# A nanobody against a bacterial plasmid stabilization protein

## The starting design and how it sat

The target was a plasmid stabilization protein from Bacteria, and the binder was a nanobody (VHH). Structures and binding outcomes alike were computed, the outcomes being judged from interface scores on predicted models, and nothing here was measured.

Target: MPGTYRVLTTPAFEREFRKLVRKNPEIKNYLEQTVEIIETDPQNVTRSHDIKQLKDVKPGDGQFRLRKGDWRFRYDVSGRDVVLHSFRHRREAYR

Starting design: QVQLQESGGGLVQAGGSLRLSCKASGITSIISVTTWYRQAPGKERELVALIVGPSFTFTVDSVKGRFTISRDNVQNTVYLEMNNLKPEDTAVYYCNAFISSLGRHYWGQGTQVTVSS

A model of the two together, with the target as the first chain:
Amino acid sequence: MPGTYRVLTTPAFEREFRKLVRKNPEIKNYLEQTVEIIETDPQNVTRSHDIKQLKDVKPGDGQFRLRKGDWRFRYDVSGRDVVLHSFRHRREAYR
Amino acid sequence: QVQLQESGGGLVQAGGSLRLSCKASGITSIISVTTWYRQAPGKERELVALIVGPSFTFTVDSVKGRFTISRDNVQNTVYLEMNNLKPEDTAVYYCNAFISSLGRHYWGQGTQVTVSS
């Protein structure tokens, strides 16, 4: 259901952002775009976003994956909250 | 109509402190990302700090340990606490909010910070 969700981050996500943003300035813009999407349509009800629900991932481990450029954002949805867990460059993703 | 208003700037001696405020009005949606920028005379505007959601913050290396960004959701206000100020921090400070329902950024008009030696 589209609507307004609260976006939260984990300590792991925050460490990754601080570590990577200086050498990869585009991740700031992709984070903003990702927040816009997951605040309103985190489960991709509109089918207008590059979001996949991953099978065999436990709740709390980032069951959803959103793609922006070469970056993949992982998050969970719990009630009205969306929790950003991590992001990775596509070369570092195991698929 | 969405408006952002910065306040809290002024003249302060080196080593001093100021707290800037960015108050948002006319908002019908949640602001998830707020960013502070600054622009010194003759220089390009540069990122200083950002806040995402209730608690994730980031500050650039030149102000790390000296500046802190925070949010008060009750007052719909984002703060930039600036400590141990240096003459090189002299600039006009701008806040920018990303309004997710509109998919665009809004800017305040800026507040001057001047740090004397």
């Amino acid at each position: 259901m589209p609507g307004t969700y609260r976006v939260l981050t984990t300590p792991a996500f925050e460490r990754e952002f601080r570590k990577l943003v200086r050498k990869n300035p585009e991740i700031k813009n992709y984070l903003e775009q990702t927040v816009e999407i997951i605040e309103t349509d985190p489960q991709n009800v509109t089918r207008s976003h590059d979001i996949k629900q991953l099978k065999d991932v436990k709740p709390g481990d980032g069951q959803f994956r959103l793609r922006k450029g070469d970056w993949r954002f992982r998050y969970d949805v719990s009630g009205r909250d969306v929790v950003l867990h991590s992001f990775r460059h596509r070369r570092e993703a195991y698929r | 109509q969405v408006q952002l208003q910065e306040s809290g700037g002024g003249l302060v001696q080196a080593g001093g402190s100021l707290r800037l405020s960015c108050k948002a009005s006319g908002i019908t949606s949640i602001i998830s990302v707020t960013t502070w920028y600054r622009q010194a005379p003759g220089k390009e505007r540069e990122l200083v700090a950002l806040i995402v959601g209730p608690s994730f913050t980031f500050t650039v290396d030149s102000v790390k340990g000296r500046f802190t960004i925070s949010r008060d959701n009750v007052q719909n206000t984002v703060y930039l606490e600036m400590n141990n100020l240096k003459p090189e921090d002299t600039a006009v400070y701008y806040c920018n909010a990303f309004i997710s329902s509109l998919g665009r950024h809004y800017w305040g008009q800026g507040t001057q910070v001047t740090v004397s030696s």

The modelled nanobody sat across two target helices and the edge of a strand. In CDR2, F56 lay against target T9, F13, E14 and F17, F58 covered F17, R18 and V21, L50 touched F17 and K28, and P54 reached strand residue L8. In CDR1, S32 hydrogen-bonded to E39, V33 met E32 and T35 met K28, while framework Y37 hydrogen-bonded to K28. In CDR3, F98 and S100 lay against E36, and H105 hydrogen-bonded to E32.

## The CDR2 edge and the CDR1 serine

The first variant carried two CDR2 replacements, P54V and F58Y. Together they were predicted to strengthen binding, and the variant became the parent. P54 had touched only L8; V54 touched R6 and L8 and paired with V7, backbone to backbone. Y58 kept the contacts of F58 with F17, R18 and V21. The extra strand contact probably helped, though the two replacements were not separated.

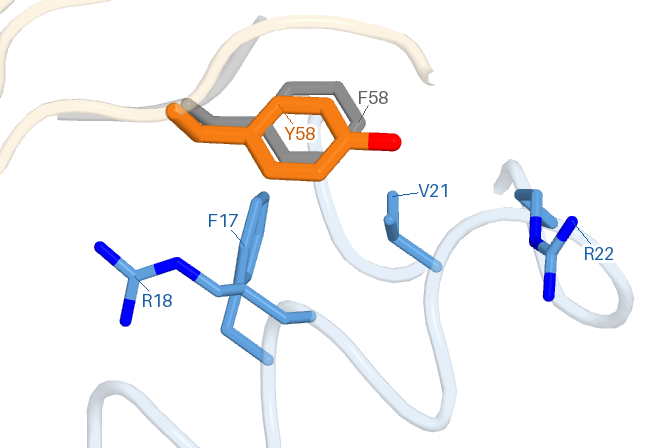
Close-up of F58Y near target residues F17, R18, V21 and R22, with the old side chain gray, the new one orange and the target blue. Dashes in these pictures mark polar contacts in a single prediction; the description keeps to bonds found in a majority of the models.

The next variant tested S32D in CDR1. It was predicted to be severely damaging, so the parent stayed. S32 had hydrogen-bonded to target E39, whereas D32 came with no reliable placement. Aspartate and glutamate are both negatively charged, so repulsion is a likely reason.

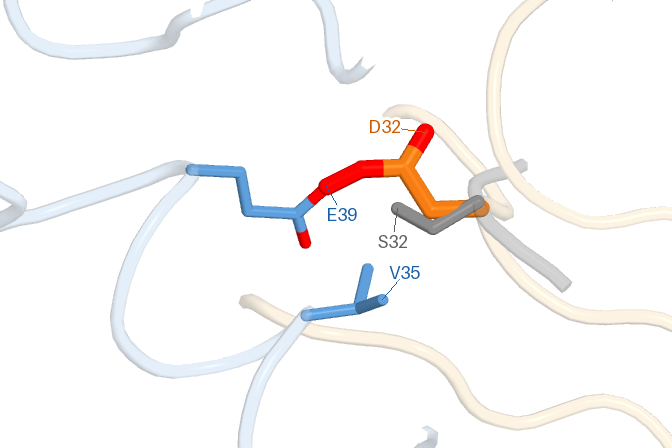
Close-up of S32D near target residues V35 and E39.

Another variant combined S32F and T35I in CDR1 with S101T in CDR3. Predicted affinity was far lower, and the parent was kept. S32 had bonded to E39 and T35 had rested on K28, while S101 had no steady contact; the new model could not be placed with confidence. Two polar side chains beside charged residues had become hydrophobic, which may have contributed, but the share of each replacement is unknown.

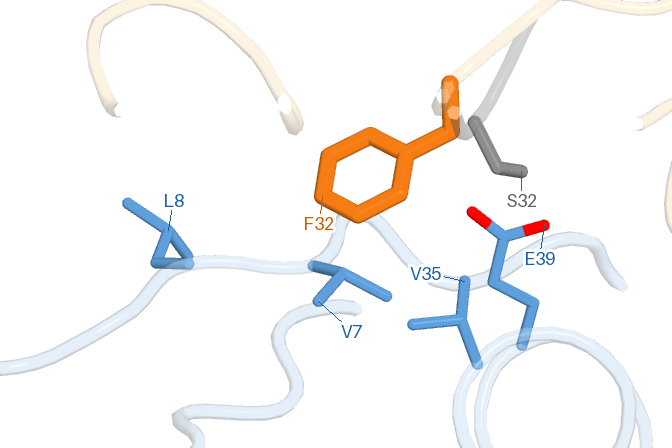
Close-up of S32F, laid onto the earlier design's pose, near target residues V7, L8, V35 and E39.

## The strand contact and the CDR3 tip

V54R in CDR2 was then paired with F98M in CDR3. The pair was predicted to weaken binding greatly, and it was not carried forward. In the parent, V54 touched R6 and L8 and paired with V7, while F98 lay on E32 and E36; the variant gave no dependable pose. Arginine would have brought a positive charge close to R6, a plausible source of repulsion, though F98M may also have mattered.

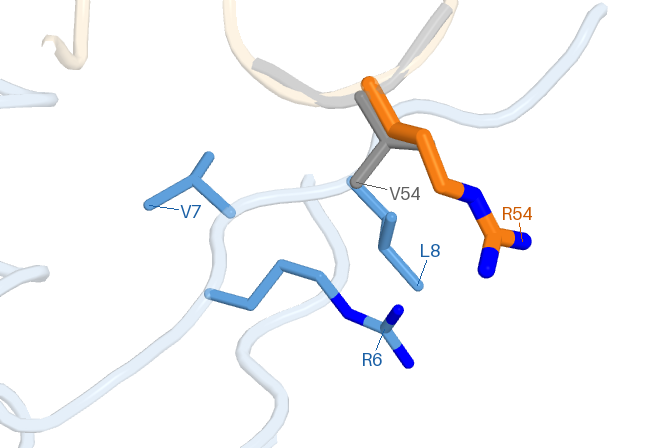
Close-up of V54R near target residues R6, V7 and L8.

S100A, in CDR3, was tested alone. It was predicted to be advantageous and became part of the parent. S100 had touched E36 and hydrogen-bonded to E39; A100 kept only the E36 contact. The contacts do not explain the gain, since a hydrogen bond was lost.

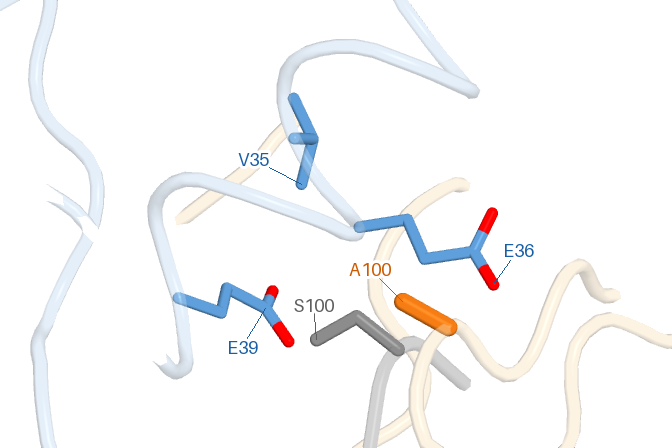
Close-up of S100A near target residues V35, E36 and E39.

G53N, in the CDR2 turn, was also a single replacement. Predicted affinity fell sharply, and the parent was unchanged. G53 had only grazed V7, and N53 had no trustworthy pose. Glycine has no side chain, so the added bulk may not have been accommodated at this turn.

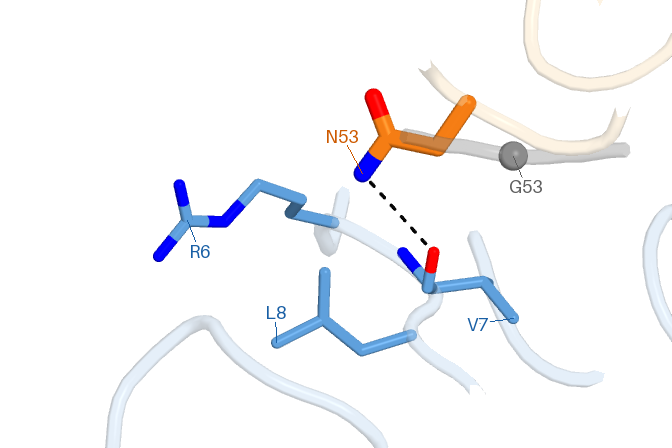
Close-up of G53N near target residues R6, V7 and L8.

The next variant returned to CDR3 with A100I. It was predicted to be strongly damaging and was dropped. I100 still lay against E36 and even gained a hydrogen bond from its backbone to E36, so the listed contacts do not account for the loss. Isoleucine is much bulkier than alanine, and crowding is one possibility.

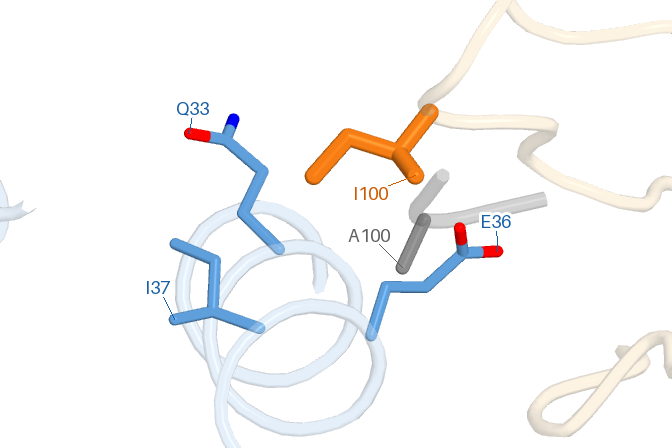
Close-up of A100I, with the old binder laid onto the new pose, near target residues Q33, E36 and I37.

## The CDR2 aromatic and its CDR3 neighbors

Three replacements came together next: F56M in CDR2, with F98E and G103H in CDR3. Binding was predicted to be much weaker, and the parent held. F56 had covered T9, F13, E14 and F17, F98 had lain on E32 and E36, and G103 had only brushed E36. None of the three had a dependable position in the variant. F98E would have set a negative charge beside two glutamates, a likely problem, but the blame cannot be divided.

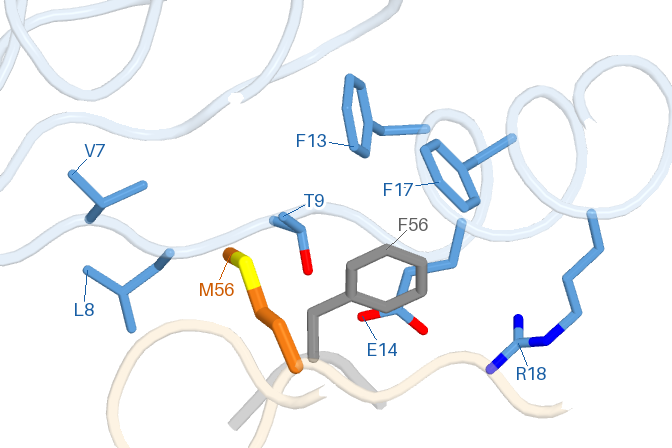
Close-up of F56M, laid onto the earlier design's pose, near target residues V7, L8, T9, F13, E14, F17 and R18.

F56Y was tried with F98M. This pair, too, was predicted to be highly damaging, and the parent remained. The same contacts, F56 with T9, F13, E14 and F17 and F98 with E32 and E36, were replaced by an uncertain pose. Tyrosine keeps the ring but adds a polar hydroxyl, which may have suited the greasy site around F13 and F17 poorly; F98M could equally have been responsible.

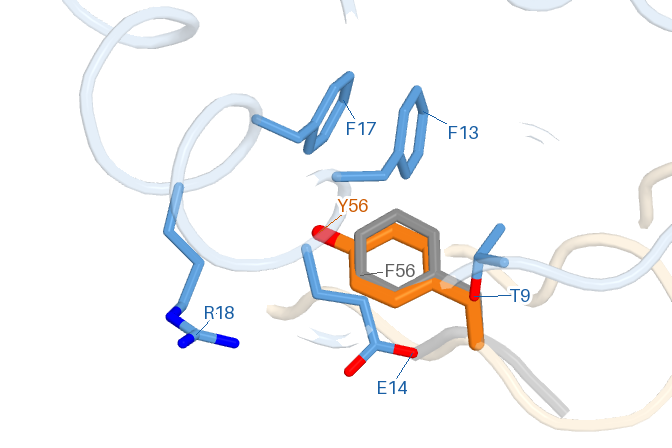
Close-up of F56Y near target residues T9, F13, E14, F17 and R18.

## The CDR1 tip and CDR3 against the glutamates

One variant joined S29F in CDR1 to F98L and H105S in CDR3. It was predicted to weaken binding, and the parent stayed in place. F29, like S29, had no steady contact. L98 touched E32 but no longer E36, and S105 lost the hydrogen bond of H105 to E32. V33 gained V35, while F56 lost F13. The lost polar contact at E32 may have contributed, but the three replacements were not tested apart.

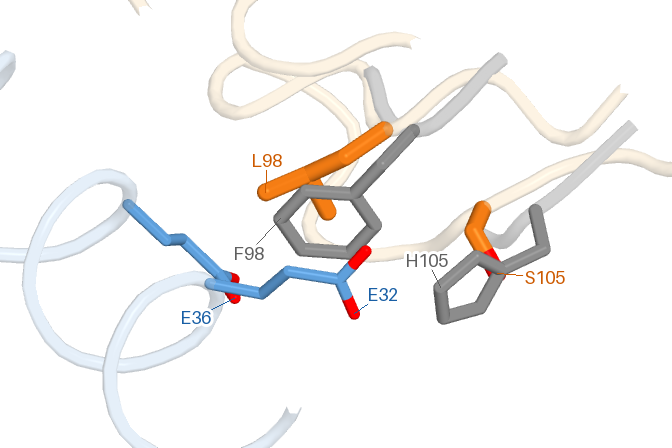
Close-up of F98L and H105S near target residues E32 and E36.

Next came I30R and I31M in CDR1 with F98L in CDR3. Together they were predicted to be advantageous, and the variant became the new parent. I30 had made no steady contact; R30 hydrogen-bonded to T4 and to the backbone of Y5 and formed a salt bridge with E39. M31 remained without steady contact, and L98 kept both E32 and E36. The opposite charges of R30 and E39 offer the likeliest reason, though the set was not taken apart.

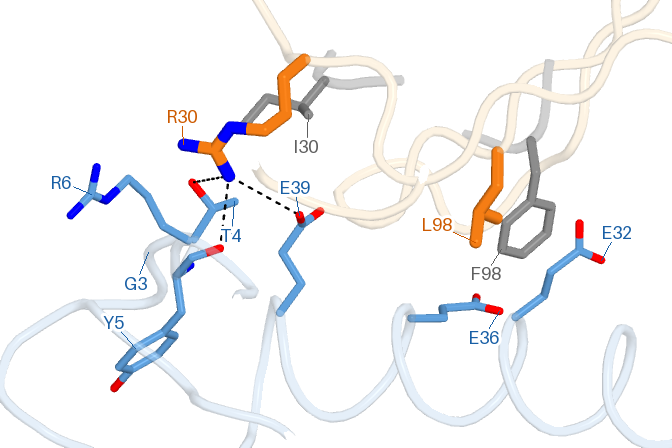
Close-up of F98L and I30R near target residues G3, T4, Y5, R6, E32, E36 and E39.

F56H then tested the CDR2 aromatic alone. Predicted affinity dropped steeply, and the parent was retained. F56 had lain against T9, E14 and F17; H56 had no reliable pose. Histidine is aromatic but more polar than phenylalanine, which probably suits a site lined by F17 less well.

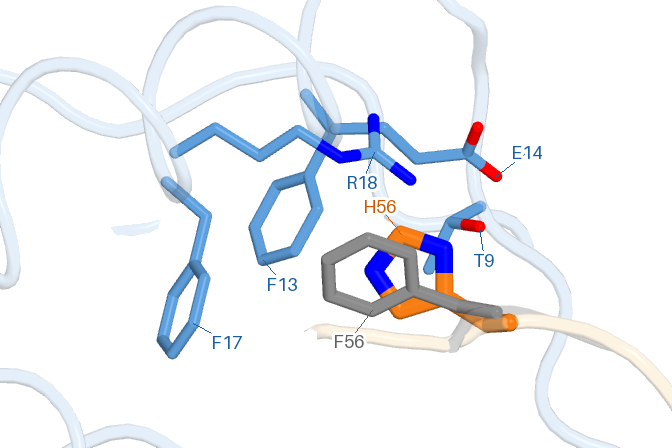
Close-up of F56H, laid onto the earlier design's pose, near target residues T9, F13, E14, F17 and R18.

A further variant combined G53N and Y58H in CDR2 with H105A in CDR3. It was predicted to be severely damaging and went no further. Y58 had covered F17, R18 and V21, H105 had bonded to E32, and G53 had hardly met V7; the variant's pose was not credible. G53N had already been harmful alone in an earlier parent, so it may be enough to explain this result, leaving Y58H and H105A unjudged.

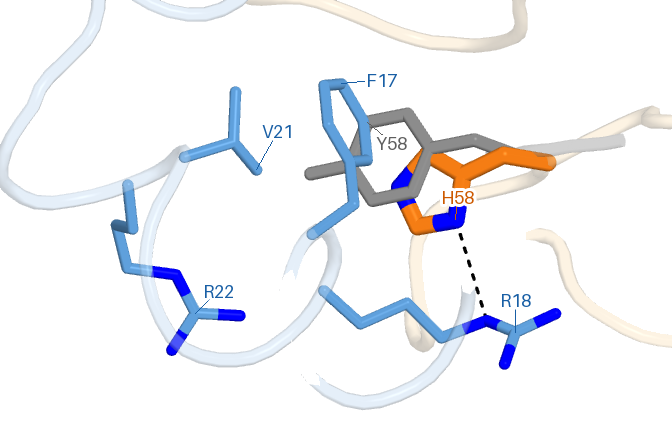
Close-up of Y58H near target residues F17, R18, V21 and R22.

R30S in CDR1, T57P in CDR2 and L98V in CDR3 were combined next. Binding was predicted to suffer heavily, and the parent was kept. S30 only grazed E39, losing the salt bridge and the bonds to T4 and Y5. P57 lost the backbone hydrogen bond of T57 to R18, while V98 still touched E32 and E36. V54 also lost its pairing with V7. Loss of the positive charge at position 30 is a reasonable partial explanation.

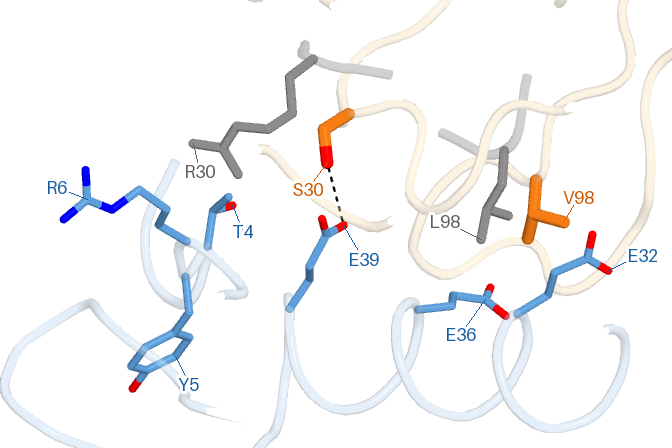
Close-up of R30S and L98V near target residues T4, Y5, R6, E32, E36 and E39.

## Beneath CDR1, and the flanks of CDR2

T34V, in CDR1, was a single replacement. It was predicted to strengthen binding and was carried forward. Neither T34 nor V34 had a steady target contact, so the interface offers no explanation.

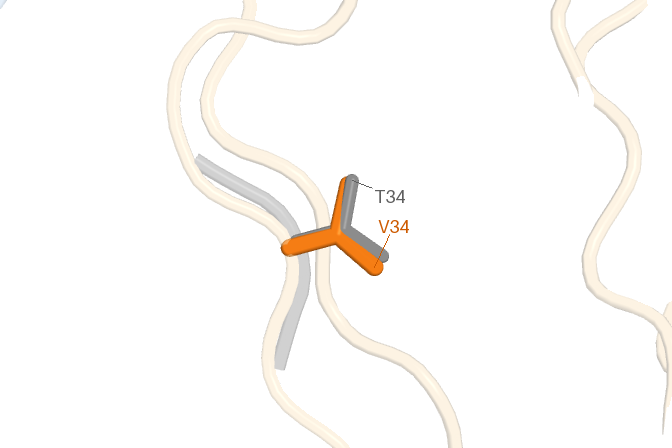
Close-up of T34V, with no target residue close enough to be drawn.

R30K in CDR1 was paired with L98Y in CDR3. The pair was predicted to be very damaging, and the parent was unchanged. R30 had bonded to the backbone of Y5 and formed a salt bridge with E39; K30 held neither, although Y98 still touched E32 and E36. Lysine is also positive, so charge alone did not preserve the contacts, and their loss may have been costly.

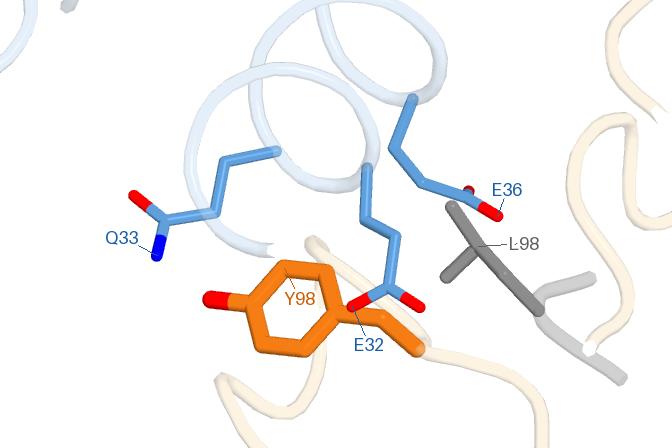
Close-up of L98Y near target residues E32, Q33 and E36.

V52F and V54I, both in CDR2, were tested together. Predicted affinity was lower, and the parent stood. V52 had touched only L31, whereas F52 spread over V7, T9, F13, L31, V35 and L84. I54 kept every contact of V54, but F56 lost F13. The larger ring at position 52 may have disturbed its neighbor, so added contact did not bring a predicted gain.

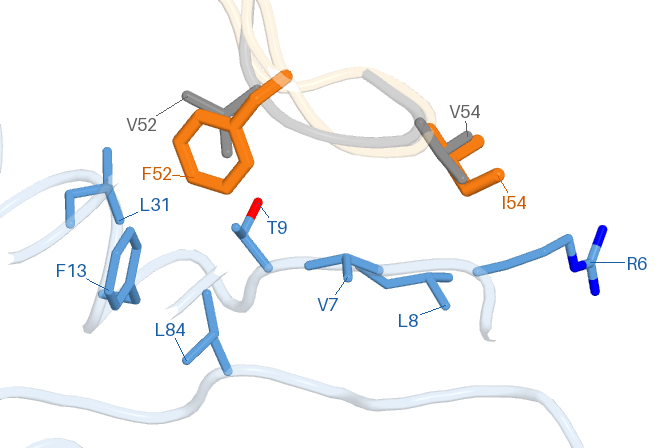
Close-up of V52F and V54I near target residues R6, V7, L8, T9, F13, L31 and L84.

## The final design

The best design was therefore the parent that gained T34V. It was predicted to bind far better than the start, from which it differed by I30R, I31M, T34V, P54V, F58Y, F98L and S100A.

Final design: QVQLQESGGGLVQAGGSLRLSCKASGITSRMSVVTWYRQAPGKERELVALIVGVSFTYTVDSVKGRFTISRDNVQNTVYLEMNNLKPEDTAVYYCNALIASLGRHYWGQGTQVTVSS

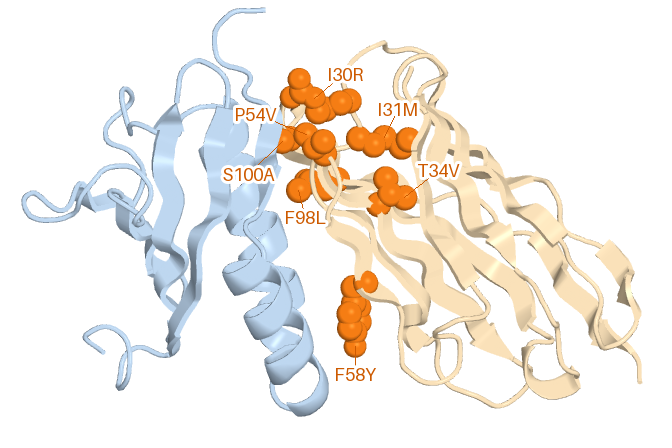
The whole final complex, with the target pale blue, the binder pale orange and the side chains that differ from the start shown as orange spheres.

## What this target wants from a binder

The predictions favored a greasy CDR2 center flanked by polar and charged contacts. F56 is best left as phenylalanine against F13 and F17: histidine failed alone, and methionine and tyrosine failed in combinations. Position 58 accepted tyrosine over F17, R18 and V21, while histidine there was never tested alone. Valine at 54 suited the strand at R6 to L8; arginine and isoleucine appeared only in weaker combinations. G53 should stay glycine, since asparagine was harmful by itself.

Around E32, E36 and E39, added negative charge looks unwise: S32D failed alone, and F98E failed in company. Arginine at 30 is favored for its reach to E39 and Y5, with serine and lysine both losing those contacts in weaker variants. Leucine at 98 is workable, but its own value is unproven because it appeared in both a stronger and a weaker variant. Position 100 favors small alanine over serine or isoleucine. H105 is prudent to keep, though its replacements were never isolated. Finally, T34V helped without touching the target, a reminder that contacts do not explain every predicted gain.